The target is an RNA polymerase sigma-70 region 4 domain-containing protein from Nocardia.

Target sequence: MSIEAEDARRIFIEEYRFLREGWMSHESIARKFGISVATLQTRVMRYGCMVLTAAEQRASDHLDHLIERGEPFTADELSGVEDTVVFWLIGTALKRGRIRSSQAETGRKHRASVYTPVGGHR

Starting minibinder sequence: SEEAVARRLIRAFQRAVKAGREPSISLVAFGDIASKFFGMDINNPAEVARVVEQLSDKTLEDALADASRDPEKNAAIVEALRRERRRRA

In silico complex, binder last:
């Protein structure tokens, strides 16, 4: 990584962190930066710099609880936080192999995918 | 610079709220600064709600009284405050 690219990454992370610690939504931050929410999500995932509010941390803790219980669940169980954070939480758990996804059994909206903890109940 | 002052005010507000202290600027002033400099949509109650959820009961009531002085201007802030007060009840 070049010095210029490393500096740009550092500046982005610092500004992103400041705004998240001030409770700005990802939608607001994308608006401030003049980029799409999708681009912001990609950068946050790539740089590994997600900052959760207290409410979003509670959603993360709840997800950990759902995984530990071993019961299948849907994204609706992560209520009260913006979609960007829900997608990040579930996406991270999928990427780390903590859960697997199934979609056929529910026949519901896109967000009705069923997530099953890996190594949970049978 | 104007943005540097704004940044200090946002940080001070955040620190006070997280510590359970009364912030030195009002929620209305915080919203004006966040909107002007940092992309917050103060006309969307959901955007304001993230901050309102952090407020102590005392600060919430003070903010509601303050915002209600100009309820048309502060409509989204008043809505977010009233909704949070109902949630806590």
């Amino acid at each position: 990584m070049s010095i210029e690219a490393e500096d740009a990454r550092r500046i982005f992370i610092e500004e992103y962190r400041f705004l998240r610690e001030g409770w700005m939504s990802h939608e607001s931050i994308a608006r401030k930066f003049g980029i799409s929410v999708a681009t912001l999500q990609t950068r946050v995932m790539r740089y590994g710099c997600m900052v959760l509010t207290a409410a979003e941390q509670r959603a993360s803790d709840h997800l950990d609880h759902l995984i530990e219980r071993g019961e299948p669940f849907t994204a609706d169980e992560l209520s009260g936080v913006e979609d960007t954070v829900v997608f990040w939480l579930i996406g991270t758990a999928l990427k780390r192999g903590r859960i697997r996804s199934s979609q056929a059994e529910t026949g519901r909206k896109h967000r009705a995918s069923v997530y099953t903890p890996v190594g949970g109940h049978r | 610079s104007e943005e540097a002052v704004a940044r200090r005010l946002i940080r001070a507000f955040q620190r006070a709220v997280k510590a359970g202290r009364e912030p030195s600027i009002s929620l209305v002033a915080f919203g004006d600064i966040a909107s002007k400099f940092f992309g917050m949509d103060i006309n969307n109650p959901a955007e304001v709600a993230r901050v309102v959820e952090q407020l102590s009961d005392k600060t919430l009531e003070d903010a509601l009284a303050d915002a209600s002085r100009d309820p048309e201007k502060n409509a989204a802030i008043v809505e977010a405050l009233r909704r949070e007060r109902r949630r806590r009840a």

All structures here are predicted, and each mutation's effect comes from comparing modelled interfaces, not from measurement.

The first design makes the binder mutation p.Pro45Thr in helix 3, where the proline has no consistent contact with the target. It ranks level with the starting sequence, which stays the baseline until a design ranks higher. The variant cannot be placed on the target with confidence, so there are no new contacts to interpret.

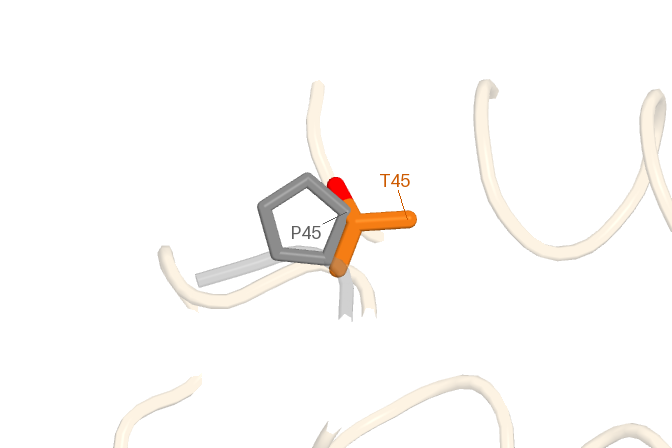
The p.Pro45Thr site, with the old side chain in gray and the new one in orange; target residues are blue in close-ups, but none is near enough to appear here. Each close-up shows one of several predicted models, with close polar atoms joined by dashes; the description keeps to bonds found in a majority of the models.

In helix 1, p.Phe13Ile replaces a ring that rests against the target's Trp23. The mutation is predicted to be harmful. No reliable binding arrangement emerges, but a plausible reason is that isoleucine, though also hydrophobic, lacks the reach and flat face that phenylalanine offers a tryptophan.

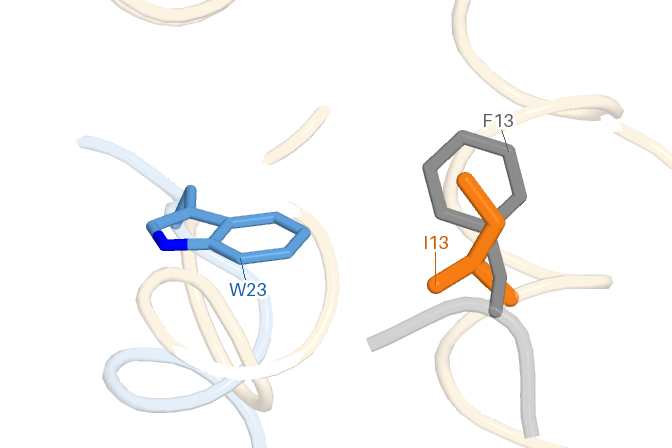
The p.Phe13Ile variant laid onto the baseline's pose, beside target Trp23.

The mutation p.Asp41Leu alters a loop aspartate that only grazes target Ser28 and Ser28's helical neighbor Arg31. This design ranks lower, and its position on the target is uncertain. Even a lightly contacting residue can matter: the aspartate may support the loop's shape or supply a useful negative charge near Arg31.

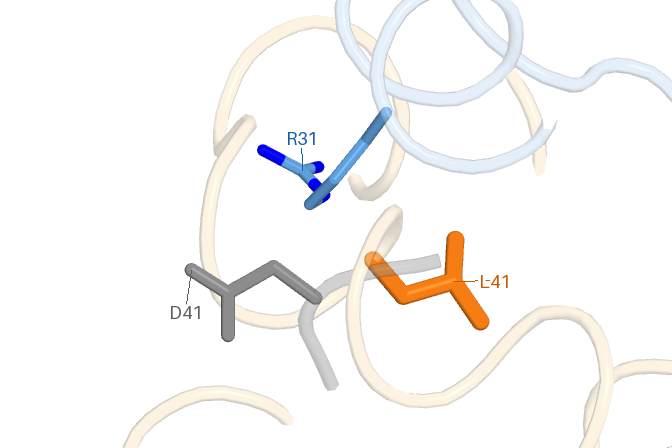
The p.Asp41Leu variant superimposed on the baseline's pose, with target Arg31.

Next comes p.Gln14Tyr in helix 1. The glutamine lies against target Glu21 and Trp23 and hydrogen-bonds to the backbone of Glu21. The change is computed to be neutral and is not kept. Tyrosine touches both residues and adds Gly22, but loses the hydrogen bond, so the extra packing may simply offset the lost polar contact.

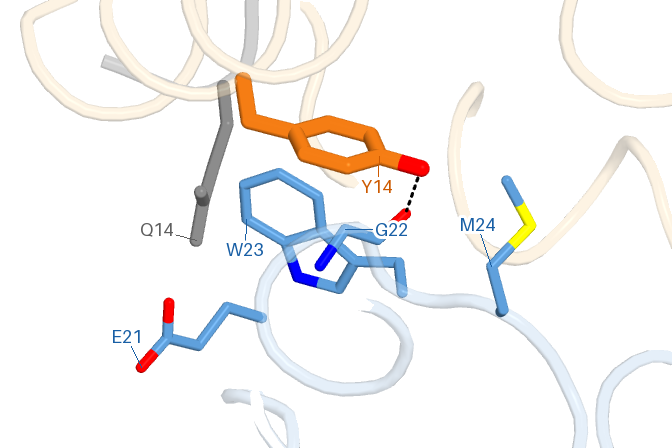
The p.Gln14Tyr site with target Glu21, Gly22, Trp23 and Met24.

With p.Glu3Lys, a charge is reversed near the start of helix 1, where the glutamate forms a salt bridge with target Lys32 but also sits near the like-charged Glu15. The reversal is computed to be unfavorable. The modelled complex is too uncertain to read, though the result suggests that pairing with Lys32 is worth more than relieving repulsion from Glu15.

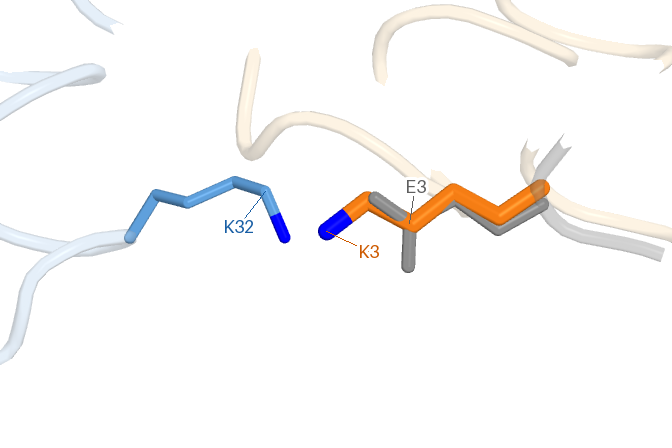
The p.Glu3Lys site with target Lys32.

In the loop after helix 2, p.Gly39Tyr puts a large ring on a residue whose backbone hydrogen-bonds to target Ser28 and Arg31. The design ranks about the same as the baseline, and glycine stays. Without a trustworthy placement of the variant, it is unclear whether those bonds survive.

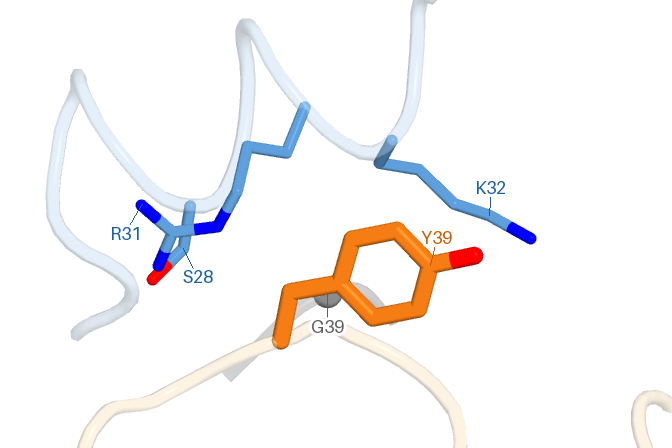
The p.Gly39Tyr site with target Ser28, Arg31 and Lys32.

One position earlier, p.Phe38Tyr adds a hydroxyl to a helix 2 ring that nestles against target Phe18 and Leu19. This is predicted to be harmless, but brings no gain and is set aside. Tyrosine meets the same residues, which suggests that the shared aromatic ring does the work.

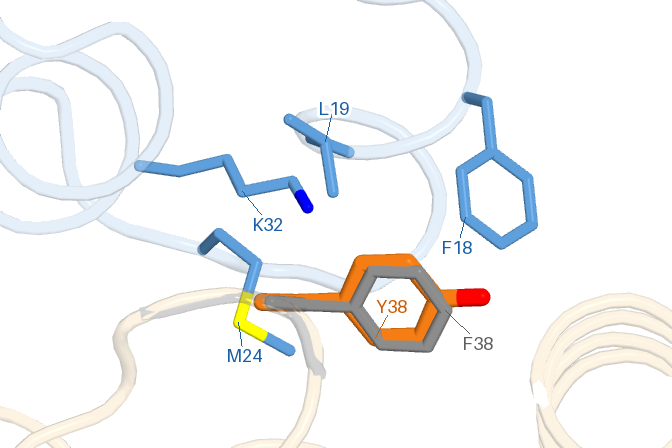
The p.Phe38Tyr site with target Phe18, Leu19, Met24 and Lys32.

In helix 3, p.Val51Asp replaces a valine in contact with target Trp23. The design ranks lower than the baseline. Its docking is unresolved, but general chemistry offers a likely cause: pressing a carboxylate against a largely nonpolar ring strips water from the charge and gives up a hydrophobic contact.

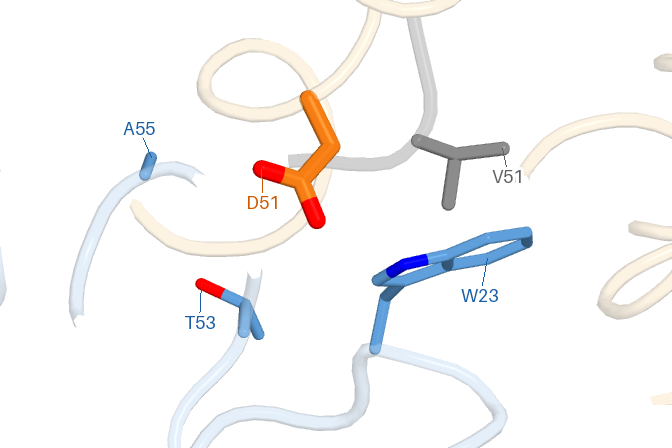
The p.Val51Asp variant laid onto the baseline's pose, with target Trp23, Thr53 and Ala55.

The mutation p.Gly31Ala adds a methyl group in helix 2, at a position with no lasting contact with the target. It is predicted to be helpful, and this design becomes the baseline. Alanine makes no regular contact either, so the contacts do not explain the gain. Because alanine favors a helix more than glycine does, it may steady the segment that carries the binder's Ala34, Phe37 and Phe38 to the interface.

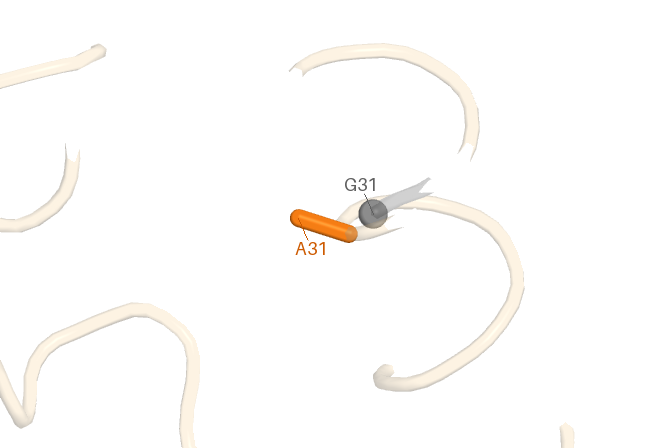
The p.Gly31Ala site, with no target residue near enough to draw.

On that background, p.Gln54Asn shortens a helix 3 side chain that leans on target Trp23. The design ranks higher, so Asn54 joins Ala31 in the baseline. Asparagine still touches Trp23, leaving no change of partner to account for the result. Perhaps the shorter amide fits more easily beside the ring, or has less flexibility to lose there.

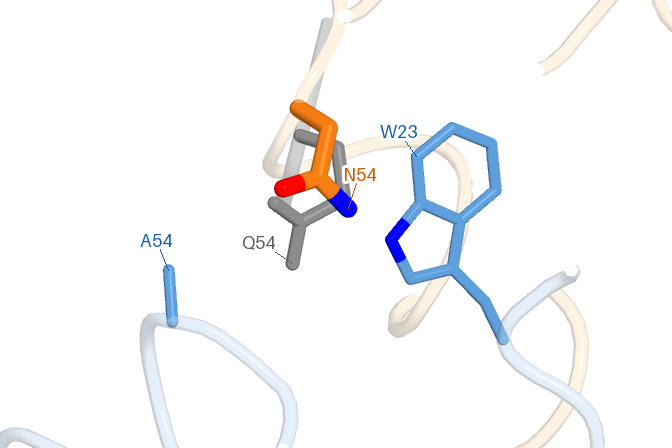
The p.Gln54Asn site with target Trp23 and Ala54.

Back in helix 1, p.Ile10Tyr replaces an isoleucine that packs against target Phe18. The mutation is computed to be favorable and is carried forward. Tyrosine keeps Phe18, extends to Leu19, Gly22 and Met24, and hydrogen-bonds to the backbone of Leu19. Nearby, binder Gln14 gains contact with Gly22, and binder Lys18 recovers the contact with Trp23 that it had at the start. The likely advantage is that one side chain both covers more nonpolar surface and brings a hydroxyl to a backbone partner. Compare p.Phe38Tyr, where the added hydroxyl finds no such partner.

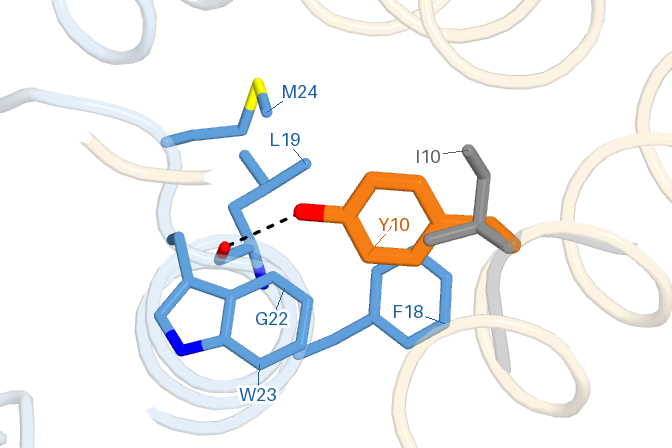
The p.Ile10Tyr site with target Phe18, Leu19, Gly22, Trp23 and Met24.

The loop mutation p.Met40Leu changes a methionine that lies against target Met24. Its computed effect is neutral, leaving the baseline as it is. Leucine preserves the contact, so this spot seems to need a hydrophobic group of about that size more than it needs sulfur.

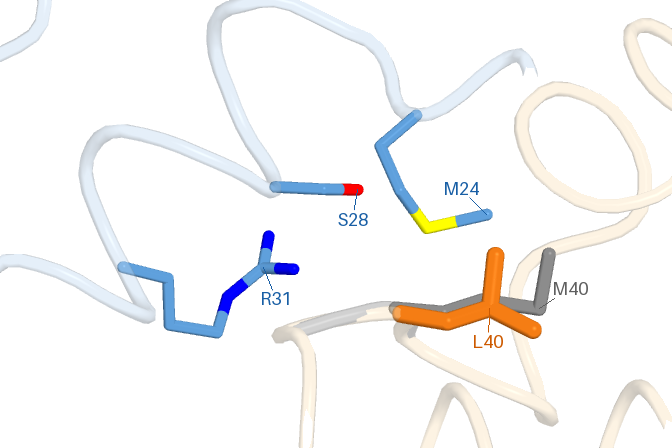
The p.Met40Leu site with target Met24, Ser28 and Arg31.

With p.Val17Leu, a helix 1 side chain touching target Trp23 grows by one carbon. The mutation is predicted to be harmful. Leucine still meets Trp23, and the binder gains a hydrogen bond from Glu47 to target Ser25 and a salt bridge from Glu53 to target Arg58. However, binder Gln14, Lys18 and Phe30 lose their respective contacts with target Gly22, Trp23 and Met24. The larger residue probably shifts the fit around the tryptophan, at a cost the new polar contacts do not repay.

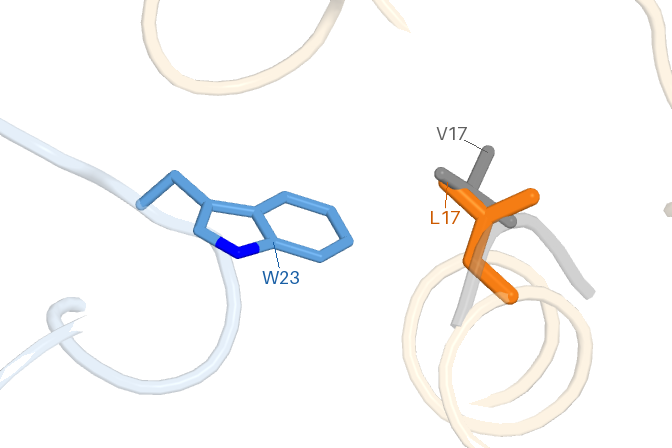
The p.Val17Leu site with target Trp23.

In helix 3, p.Glu53Asp shortens a glutamate that just brushes target Ala55. The design ranks alongside the baseline and is not adopted. Aspartate forms a salt bridge with target Arg58, but such a pair at the rim of an interface may add little, since water already solvates both charges well.

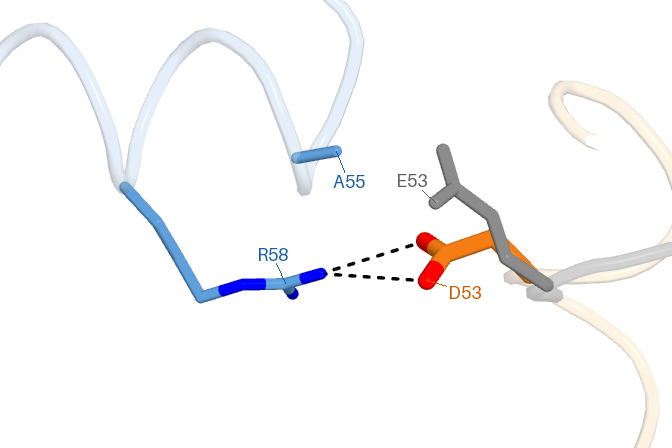
The p.Glu53Asp site with target Ala55 and Arg58.

The mutation p.Arg11Glu reverses the charge of a helix 1 residue that lies along target Phe18. It is predicted to be harmless, though with no gain the arginine stays. Glutamate hardly reaches Phe18, while binder Lys18 picks up a salt bridge with target Glu21. These changes may cancel, or neither may matter much.

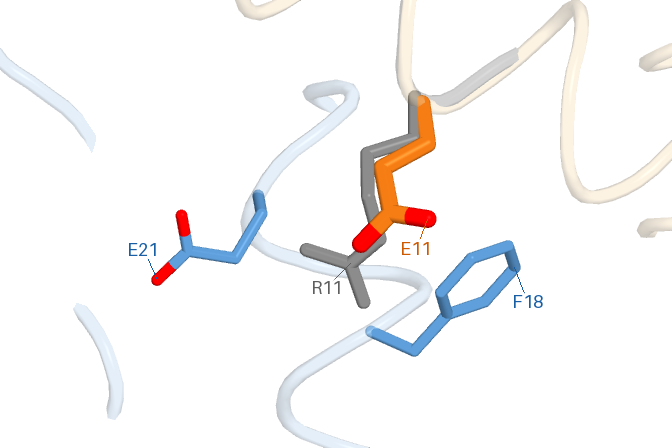
The p.Arg11Glu site with target Phe18 and Glu21.

The mutation p.Val17Met puts a long, flexible side chain in place of the helix 1 valine beside target Trp23. This design ranks lower. Methionine keeps the Trp23 contact and binder Gln14 regains its hydrogen bond to the target's Glu21 backbone, but binder Lys18 comes away from Trp23. Leucine displaces the same lysine contact, so both results point to a space better suited to compact valine.

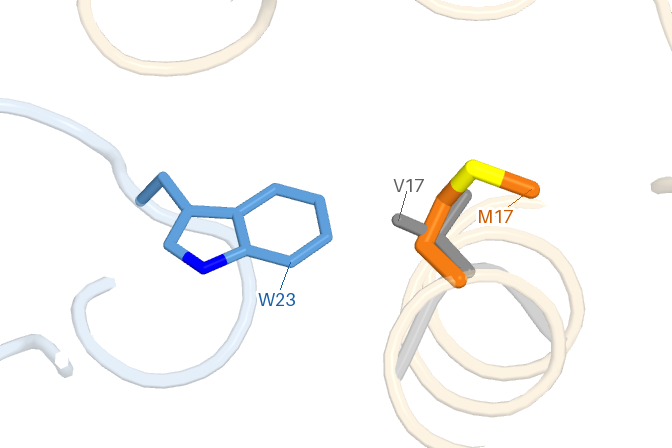
The p.Val17Met site with target Trp23.

At the neighboring position, p.Lys18Thr replaces the lysine that rests on target Trp23. The change is computed to be neutral, and the baseline keeps lysine. Threonine only skims the ring, which implies that this contact is dispensable. Its loss alone is therefore unlikely to explain the results at position 17, where crowding remains the more plausible cause.

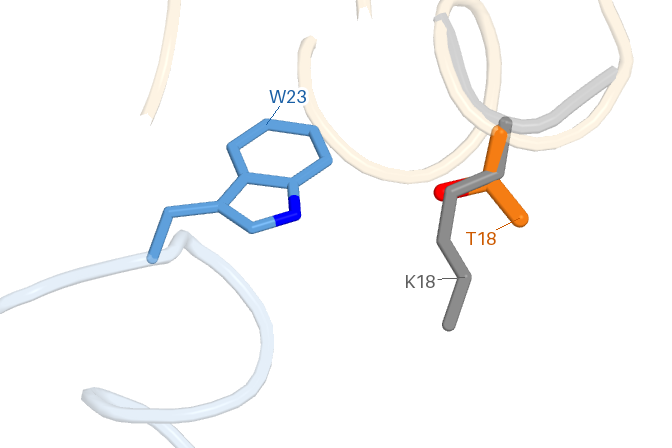
The p.Lys18Thr site with target Trp23.

The best design overall carries p.Gly31Ala, p.Gln54Asn and p.Ile10Tyr. It ranks far higher than the starting design, and its interface is predicted with confidence.

Final sequence: SEEAVARRLYRAFQRAVKAGREPSISLVAFADIASKFFGMDINNPAEVARVVENLSDKTLEDALADASRDPEKNAAIVEALRRERRRRA

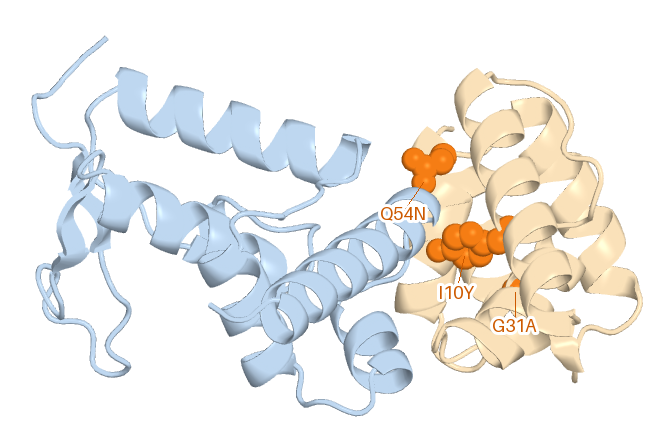
The whole final complex, with the target in pale blue, the binder in pale orange and the side chains of Tyr10, Ala31 and Asn54 as orange spheres.

The predictions favor a binder that fits closely over the target's hydrophobic patch of Phe18, Leu19, Trp23 and Met24. At binder position 10 they prefer tyrosine, which spans much of the patch and hydrogen-bonds to the target backbone. Position 38 accepts either phenylalanine or tyrosine against Phe18 and Leu19. Position 40 accepts methionine or leucine against Met24, which binder Phe30 and Ala34 also touch. Around target Trp23, the favored binder residues are an aromatic phenylalanine at 13, compact valines at 17 and 51, and the short amide of asparagine at 54. Away from the contacts, helix-forming alanine is preferred to glycine at 31.

Polar contacts border this patch. The predictions favor keeping the binder's acidic Glu3 near target Lys32 and its Asp41 near target Arg31. The final model also has salt bridges from binder Arg7 to target Glu15 and from binder Glu47 to target Arg31, although no mutation tests them. Binder positions 11, 14, 18 and 53 tolerate the substitutions tried, and an added salt bridge does not by itself ensure a higher rank. The changes to avoid, by these predictions, are a positive charge at 3, leucine in place of the aspartate at 41, and several disturbances around Trp23: removing the ring at 13, enlarging the side chain at 17, or introducing a negative charge at 51.